# Designing a nanobody against thioredoxin

The target is thioredoxin from Fulvitalea axinellae: MSHPSARDDGKLKARMGIKTVTGYNFEHEIGKSGPSMVFAWGSWSSSSKTVAELIDSVEENFGEQINILTLDANQESDLVTHLGIKKVPELIFMIEGEVVDKIVGVPEKIDLFEKVHEIIVAESL

The starting nanobody, numbered sequentially along its chain: EVQLQASGGGLVQPGGSLRLSCAASGITVPFNSPSWYRQAPGKQREVVATIFRSGRTRYQDSVEGRFTISRDMAKNTVYLQMNSLKPEDTAVYFCNAVNLEGGLNEYWGQGTQVTVSS

Computed backbone of the complex, before any changes:
């Protein structure tokens, strides 16, 4: 018997719909429908690991309503400059290709969830 | 079980006012981000106003300056004060609420009819 895997695989794919962006694919990924959340991380930053776990939770709960993207700040200096990223970890929220909000550092889970929900609602207004 | 009861609709002349209420029961924690939606005949349901846990409010452009969303945390009730009503505000109004503790949980109330007619 397969897993309850067709539905769980679909959920897993949606939950693993976290995509790495680079200078090559950034414009394509932010051009998809819906708002985007860009997680800028650095391997030197232990706080980035904490936020990565929160991002997994965001994907689990909101992954069908927001594009969740990750950005290696050490590898993508042009994107870092373009997005105005000064420190990692940082979360950048985008609607229609424009930055509309940012969170610098490690948010509380409930605050992150409320921000994500706010962005989704704002895109619908 | 969680229930939302929207009330306060009615028939009003252009320029008039109404206050909608949405009371929640069956909950143990306040909702994070209650919203008002409306659906006019033949149209899709649209968000009209939202109030967030921070107290910040957001409005659809067509109602900003005329409608005010507010909440009473002790009563688990959210309100929509609707001033300077216009015929284009005619719709069924629905309250929506989310609880974000432990994940996204969304709840809808039954609608209340608002009719603005001369």
């Amino acid at each position: 018997m397969s897993h309850p895997s067709a539905r769980d695989d679909g959920k897993l794919k949606a939950r693993m719909g976290i995509k790495t962006v680079t200078g090559y694919n950034f414009e394509h990924e932010i051009g998809k429908s819906g708002p985007s959340m860009v997680f800028a991380w650095g391997s030197w930053s232990s706080s980035s690991k904490t936020v990565a776990e929160l991002i997994d939770s965001v994907e689990e709960n909101f992954g069908e309503q927001i594009n969740i993207l990750t950005l290696d700040a050490n590898q993508e200096s042009d994107l870092v400059t373009h997005l105005g990223i000064k420190k990692v970890p940082e979360l950048i929220f985008m609607i229609e290709g424009e930055v509309v909000d940012k969170i610098v550092g490690v948010p509380e889970k409930i605050d992150l969830f409320e921000k994500v929900h706010e962005i989704i609602v704002a895109e619908s207004l | 079980e969680v229930q939302l009861q929207a009330s306060g609709g009615g028939l009003v002349q252009p320029g008039g006012s109404l206050r909608l209420s949405c009371a929640a029961s069956g909950i143990t924690v306040p909702f994070n981000s209650p919203s008002w939606y409306r659906q006019a005949p033949g149209k899709q349901r649209e968000v009209v106003a939202t109030i967030f846990r921070s107290g910040r409010t957001r409005y659809q452009d067509s109602v900003e300056g005329r409608f005010t969303i507010s909440r009473d945390m002790a009563k688990n009730t959210v309100y929509l004060q609707m001033n300077s009503l216009k015929p284009e505000d005619t719709a069924v109004y629905f309250c929506n609420a989310v609880n974000l503790e432990g994940g996204l949980n969304e709840y809808w109330g039954q609608g209340t009819q608002v009719t603005v007619s001369s």

All structures and effects described here are computed predictions, unverified by experiment.

## Trial 1: R53K+S54K+V98T

The starting nanobody is the first template, the design to beat. It cannot be placed reliably on the target, so its R53 and S54 (CDR2) and V98 (CDR3) have no assignable contacts. Applied to this binder, R53K+S54K+V98T is predicted to be detrimental to binding. The variant's placement is also uncertain, leaving no structural explanation.

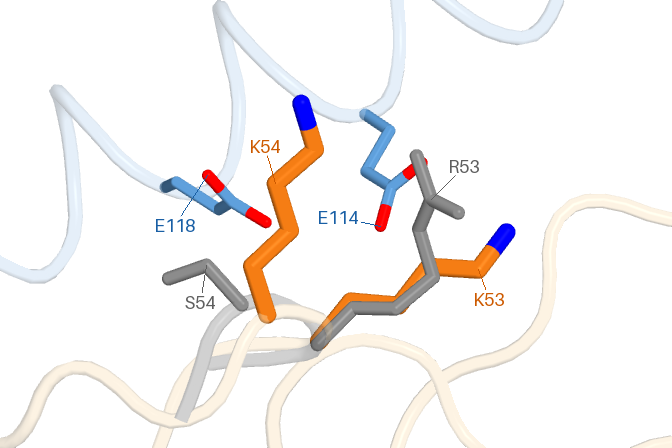
R53K+S54K near target E114 and E118, with the old binder laid onto the new pose (old side chains gray, new ones orange, target residues blue). Throughout, dashed lines are the polar contacts of just the one model drawn; only those that persist from model to model count as bonds in the text.

## Trial 2: F52M

F52M exchanges a CDR2 aromatic ring, whose partners are still unknown, for a flexible chain. The variant's affinity is estimated to be lower than the template's. Again, no dependable pose is available to show why.

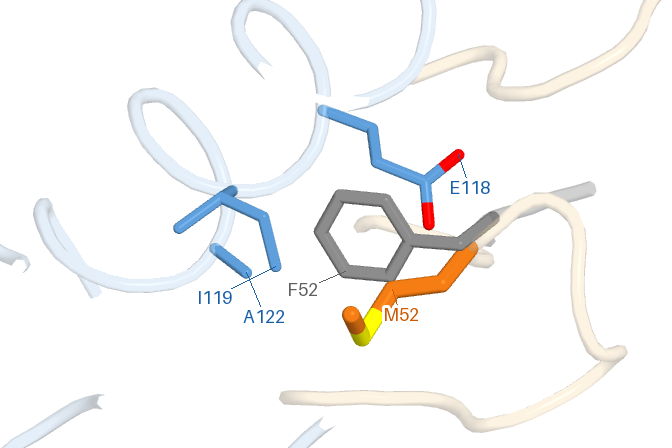
F52M near target E118, I119 and A122, with the old binder laid onto the new pose.

## Trial 3: R58L

R58, in CDR2, likewise has no established partners. Bearing R58L, the binder is predicted to bind more strongly. A defined pose emerges, with L58 resting against target A122 and L125. This nonpolar patch probably suits leucine better than charged arginine. The R58L variant becomes the template.

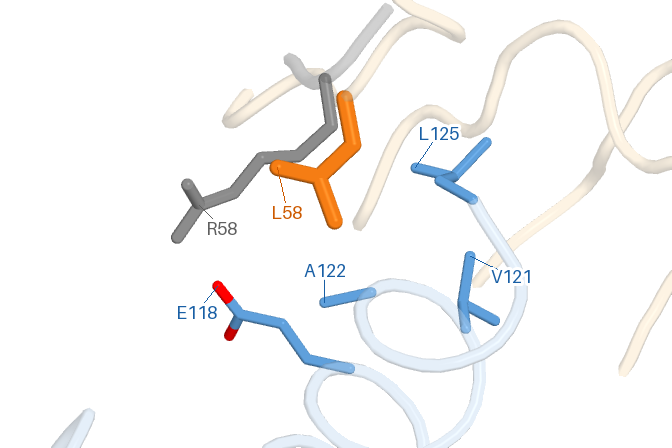
R58L with target E118, V121, A122 and L125.

## Trial 4: S54A+Y59W+V98I

In the template, S54 has no lasting partner, Y59 grazes target L125, and V98 lies against target H117. Given S54A+Y59W+V98I, the binder is predicted to bind worse. The new residues reproduce the old contacts, which therefore do not explain the loss.

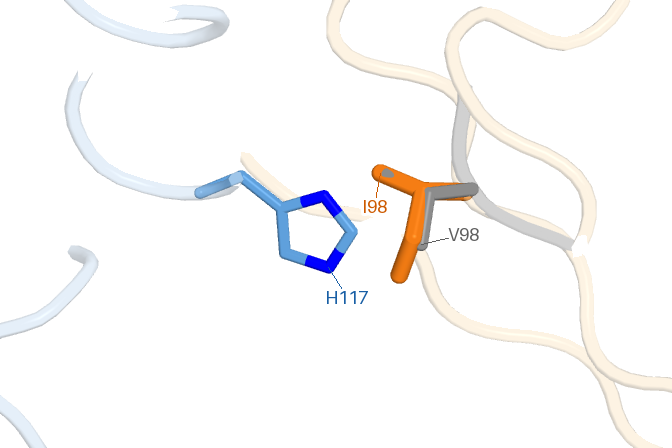
V98I beside target H117, with the old binder laid onto the new pose.

## Trial 5: L100M+G103S+L104Y

In CDR3, L100 sits against target F113 and E114, while G103 brushes N61 and F113. L104 contacts target N61 and F62, and its backbone hydrogen-bonds to N61. L100M+G103S+L104Y is predicted to be roughly neutral for binding.

The old contacts persist. M100 also reaches target H117, and Y104 adds F113 and a hydrogen bond to H117. Binder S33 switches its hydrogen bond from H117 to E114, while binder R53 and G102 gain target I110 and K109, respectively. More contacts need not mean tighter predicted binding, and the template stays.

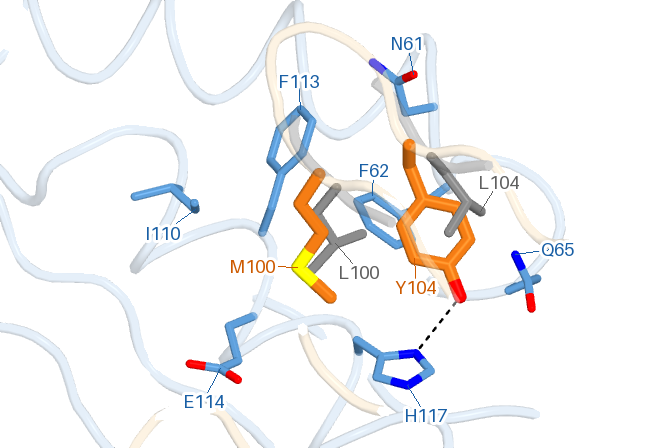
L100M+L104Y with target N61, F62, F113, E114 and H117.

## Trial 6: N105Q

N105, in CDR3, makes no persistent contact with the target. The N105Q variant's affinity is estimated to be close to the template's. Binder E101 now meets target I110, but Q105 remains unengaged, which may be why its extra methylene matters little.

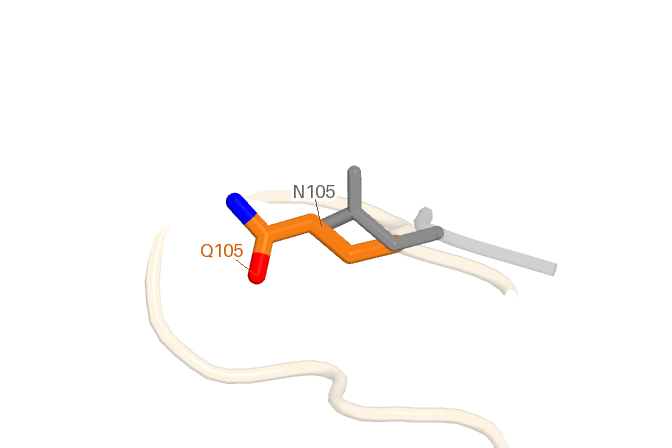
N105Q, with no target residue close enough to draw.

## Trial 7: R53S

Binder R53 forms a salt bridge with target E114. Bearing R53S, the binder is expected to bind with about unchanged strength. Serine hydrogen-bonds to the same glutamate, suggesting that a small polar group can stand in for the positive charge.

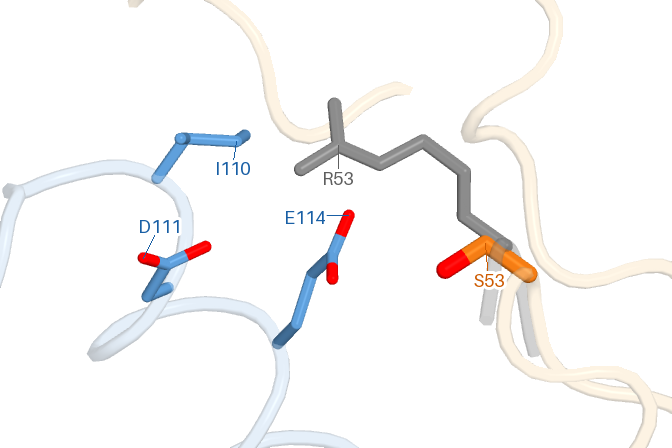
R53S with target I110, D111 and E114.

## Trial 8: L58T

Binder L58 covers target A122 and L125. If given L58T, the binder is expected to bind worse. The pose becomes uncertain. Threonine, being shorter and partly polar, probably covers this nonpolar patch poorly.

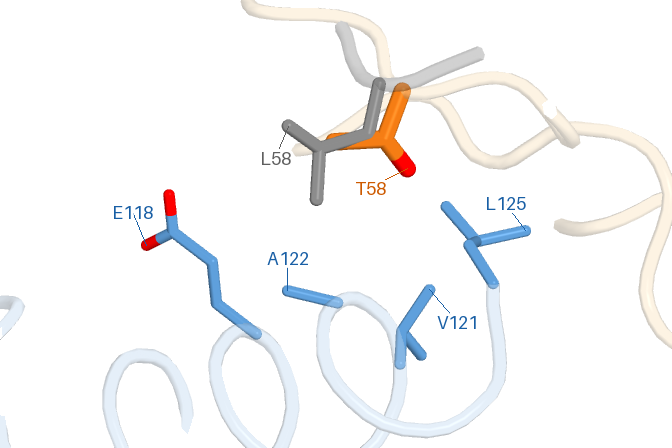
L58T with target E118, V121, A122 and L125.

## Trial 9: V98H

Binder V98 presses against target H117. V98H is predicted to be severely detrimental to binding. The variant can no longer be placed with confidence. A larger, polar ring plausibly fits badly in the space that compact valine fills.

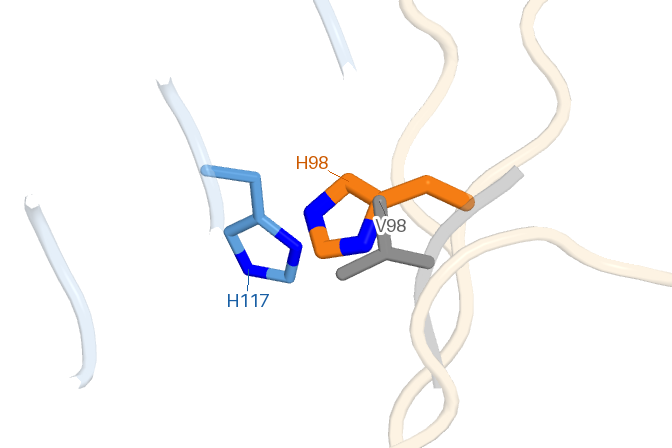
V98H beside target H117.

## Trial 10: R53M+R56K+L104G

Binder R53 pairs with target E114. R56 lies along target E118 and forms a salt bridge with it, close to the like-charged K115. L104 contacts target N61 and F62. The R53M+R56K+L104G variant's affinity is estimated to be lower than the template's.

K56 keeps its salt bridge, while M53 trades one for contact with target I110 and a backbone hydrogen bond to E114. Binder L100 also gains I110. G104 only skims the target, losing the bond to N61, and binder S33 releases H117. Lost packing at 104 is a plausible cause, but it is not isolated.

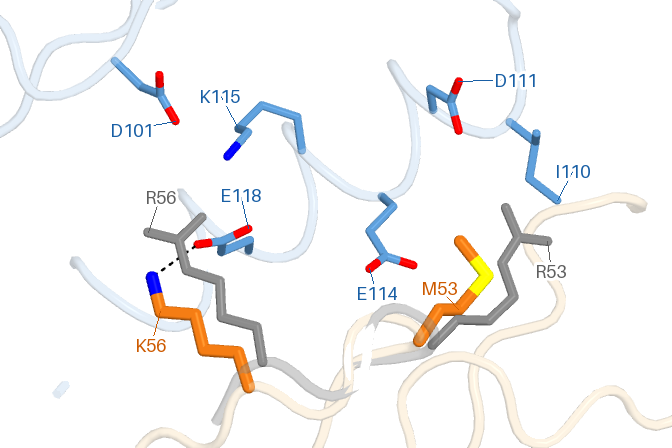
R53M+R56K with target I110, E114, K115 and E118.

## Trial 11: T50Y+R53D+S54K

In CDR2, T50 lightly touches target V121, R53 pairs with E114, and S54 is free. Bearing T50Y+R53D+S54K, the binder is predicted to bind less strongly. No reliable pose remains. Aspartate may repel target E114, or tyrosine may crowd V121, but the effects cannot be separated.

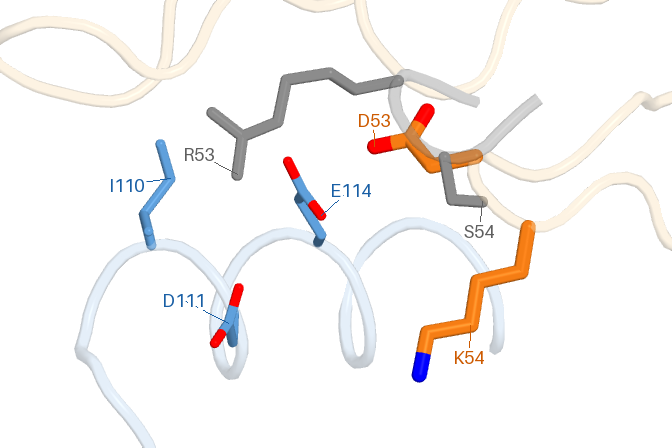
R53D+S54K with target I110, D111 and E114.

## Trial 12: G103Y

Binder G103 makes glancing contact with target N61 and F113. Given G103Y, the binder is predicted to bind worse. Y103 merely brushes N61. Binder R53 and E101 gain target I110, G102 bonds to K109, and S33 loses H117. Similar shifts accompanied neutral trial 5, so they hardly explain the loss. Perhaps the loop tolerates serine but not a bulky ring.

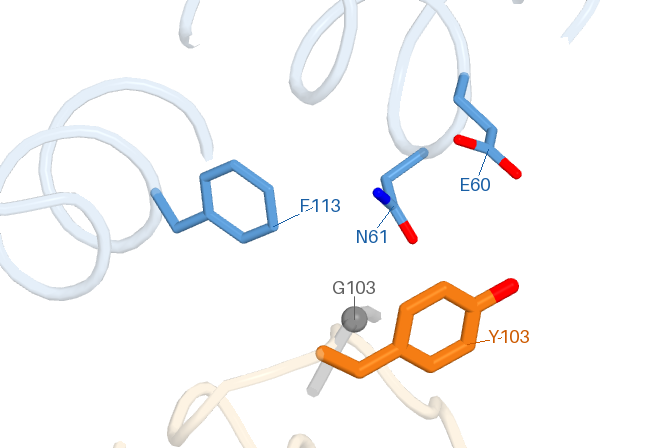
G103Y with target E60, N61 and F113.

## Trial 13: R56W+V98N+L100H

Binder R56 pairs with target E118, V98 meets H117, and L100 meets F113 and E114. R56W+V98N+L100H is predicted to be highly detrimental to binding. The pose is unresolved. Removing a salt bridge while making two hydrophobic residues polar could weaken several attachments at once, though no single substitution can be blamed.

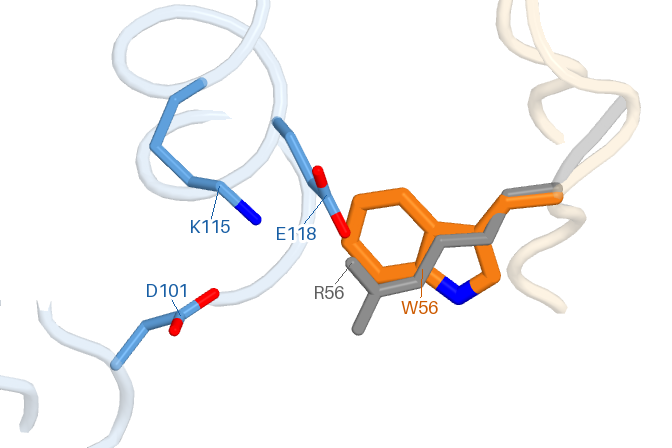
R56W near target D101, K115 and E118, with the variant laid onto the earlier design's pose.

## Trial 14: L58Y+L100F+L104I

These three binder leucines contact target A122 and L125, F113 and E114, and N61 and F62, respectively. The L58Y+L100F+L104I variant's affinity is estimated to be below the template's. Its placement is doubtful. All three replacements retain substantial nonpolar surface, so shape may be the problem at one or more sites.

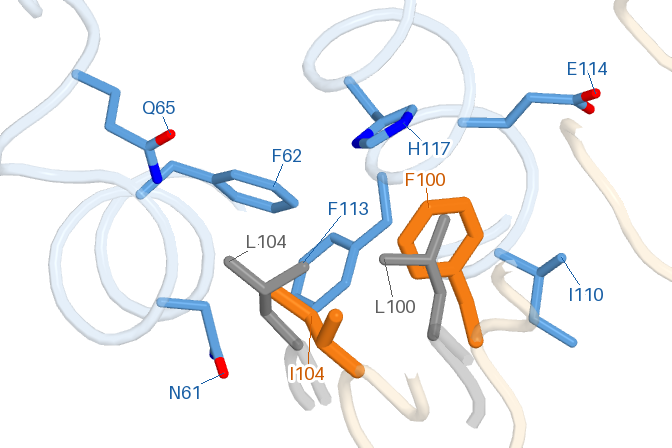
L100F+L104I with target N61, F62, F113, E114 and H117.

## Trial 15: L104Y

Binder L104 rests on target N61 and F62, with a backbone hydrogen bond to N61. Bearing L104Y alone, the binder is expected to bind about as strongly as the template. Tyrosine preserves these interactions, so the site apparently has room for a ring. Binder S33 loses its bond to target H117 without evident cost.

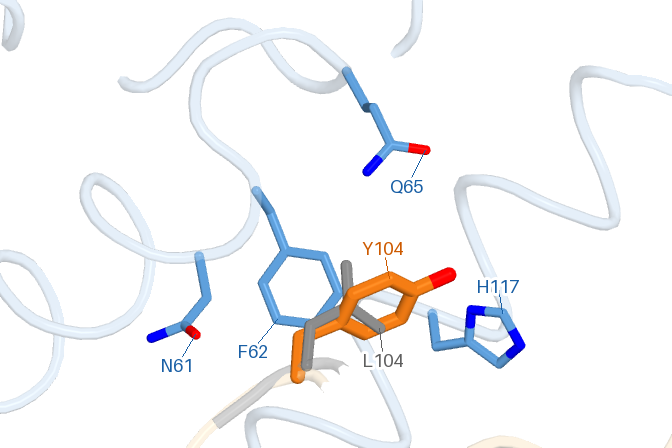
L104Y with target N61, F62, Q65 and H117.

## Trial 16: L104M

L104M replaces the same leucine, against target N61 and F62, with an unbranched chain. Given this substitution, the binder is predicted to bind much as before. Methionine retains both the packing and the backbone bond. The position seems to need some nonpolar bulk more than an exact shape.

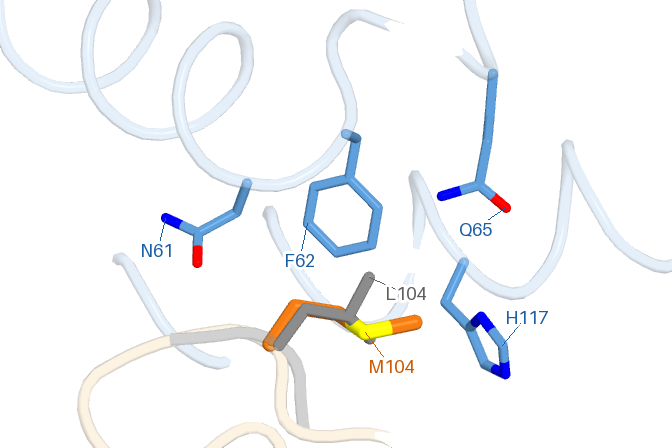
L104M with target N61, F62, Q65 and H117.

## Trial 17: N32R

N32, in CDR1, just reaches target I110 and E114. N32R is predicted to be detrimental to binding. The pose loses its definition. Although arginine could in principle pair with E114, it may be too long for this position.

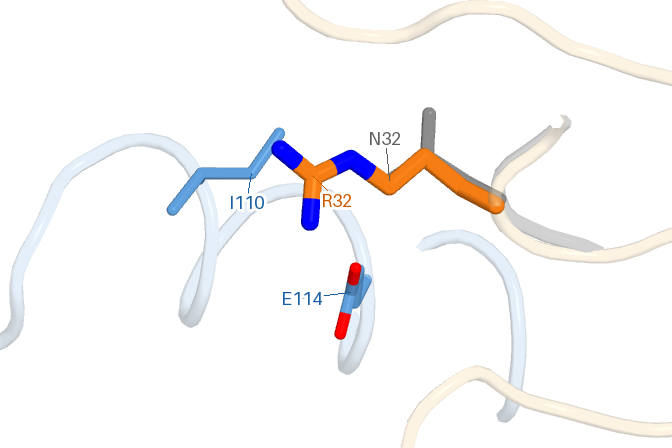
N32R with target I110 and E114.

## Trial 18: V29F+P34N+N105Q

V29 and P34 in CDR1, like N105 in CDR3, have no stable target contacts. The V29F+P34N+N105Q variant's affinity is estimated to be far higher than the template's, and it becomes the new template.

None of the new side chains engages the target steadily, although binder T50 now sits firmly against target V121. N105Q alone is predicted to be neutral, which points toward the CDR1 substitutions or a joint effect. They may reshape the loop or its support, but the contacts do not establish a mechanism.

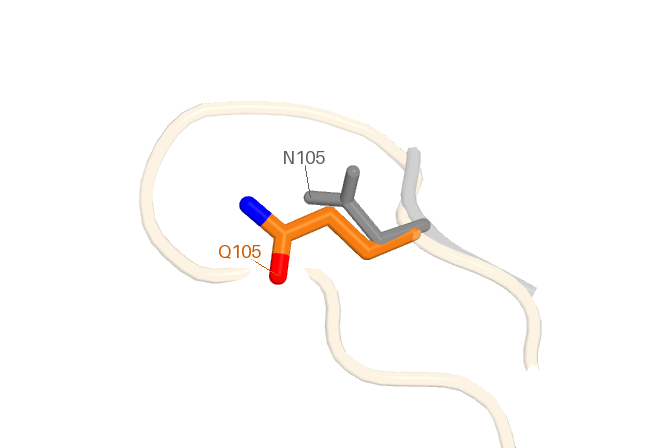
N105Q, with no target residue near enough to show.

## What this target wants from a binder

The best design carries V29F+P34N+R58L+N105Q. It has a confidently modelled interface and is predicted to bind far better than the starting nanobody.

Its sequence: EVQLQASGGGLVQPGGSLRLSCAASGITFPFNSNSWYRQAPGKQREVVATIFRSGRTLYQDSVEGRFTISRDMAKNTVYLQMNSLKPEDTAVYFCNAVNLEGGLQEYWGQGTQVTVSS

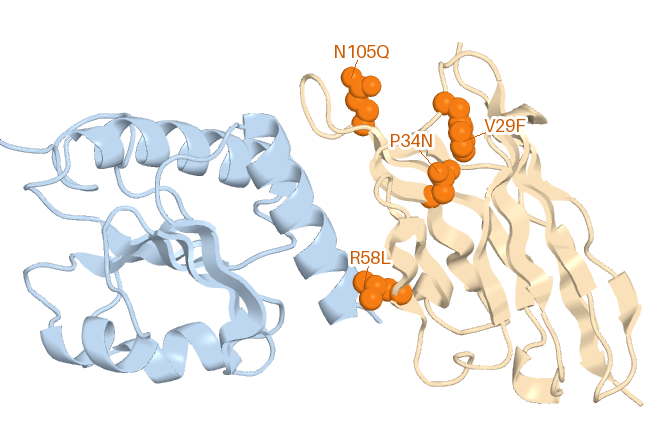
The final complex, with the target pale blue, the binder pale orange and side chains that differ from the start as orange spheres.

The site is largely helical, comprising target N61 and F62 and the stretch from I110 to L125. The predictions favor hydrophobic coverage of the target's C-terminal end: binder L58 on A122 and L125, framework V47 on S124 and L125, T50 on V121, and aromatic F52 across H117, E118 and V121.

In CDR3, they favor compact V98 against target H117 and aliphatic L100 against F62, F113 and E114, with E101 beside I110. Leucine, methionine or tyrosine serves at binder position 104, covering target F62 while the backbone bonds to N61.

Polar partners complete the modelled interface: binder R56 pairs with target E118, N32 hydrogen-bonds to E114, and S33 to H117. Binder position 53 accepts arginine or serine. F29 and N34 are worth keeping together with Q105, despite their lack of direct contacts.

The predictions argue most strongly against histidine at binder position 98, and also against arginine or threonine at 58, arginine at 32, tyrosine at 103 and, on the starting design, methionine at 52. Aspartate at 53, glycine at 104, tryptophan at 56 and histidine at 100 are suspect, but were tested only in combinations.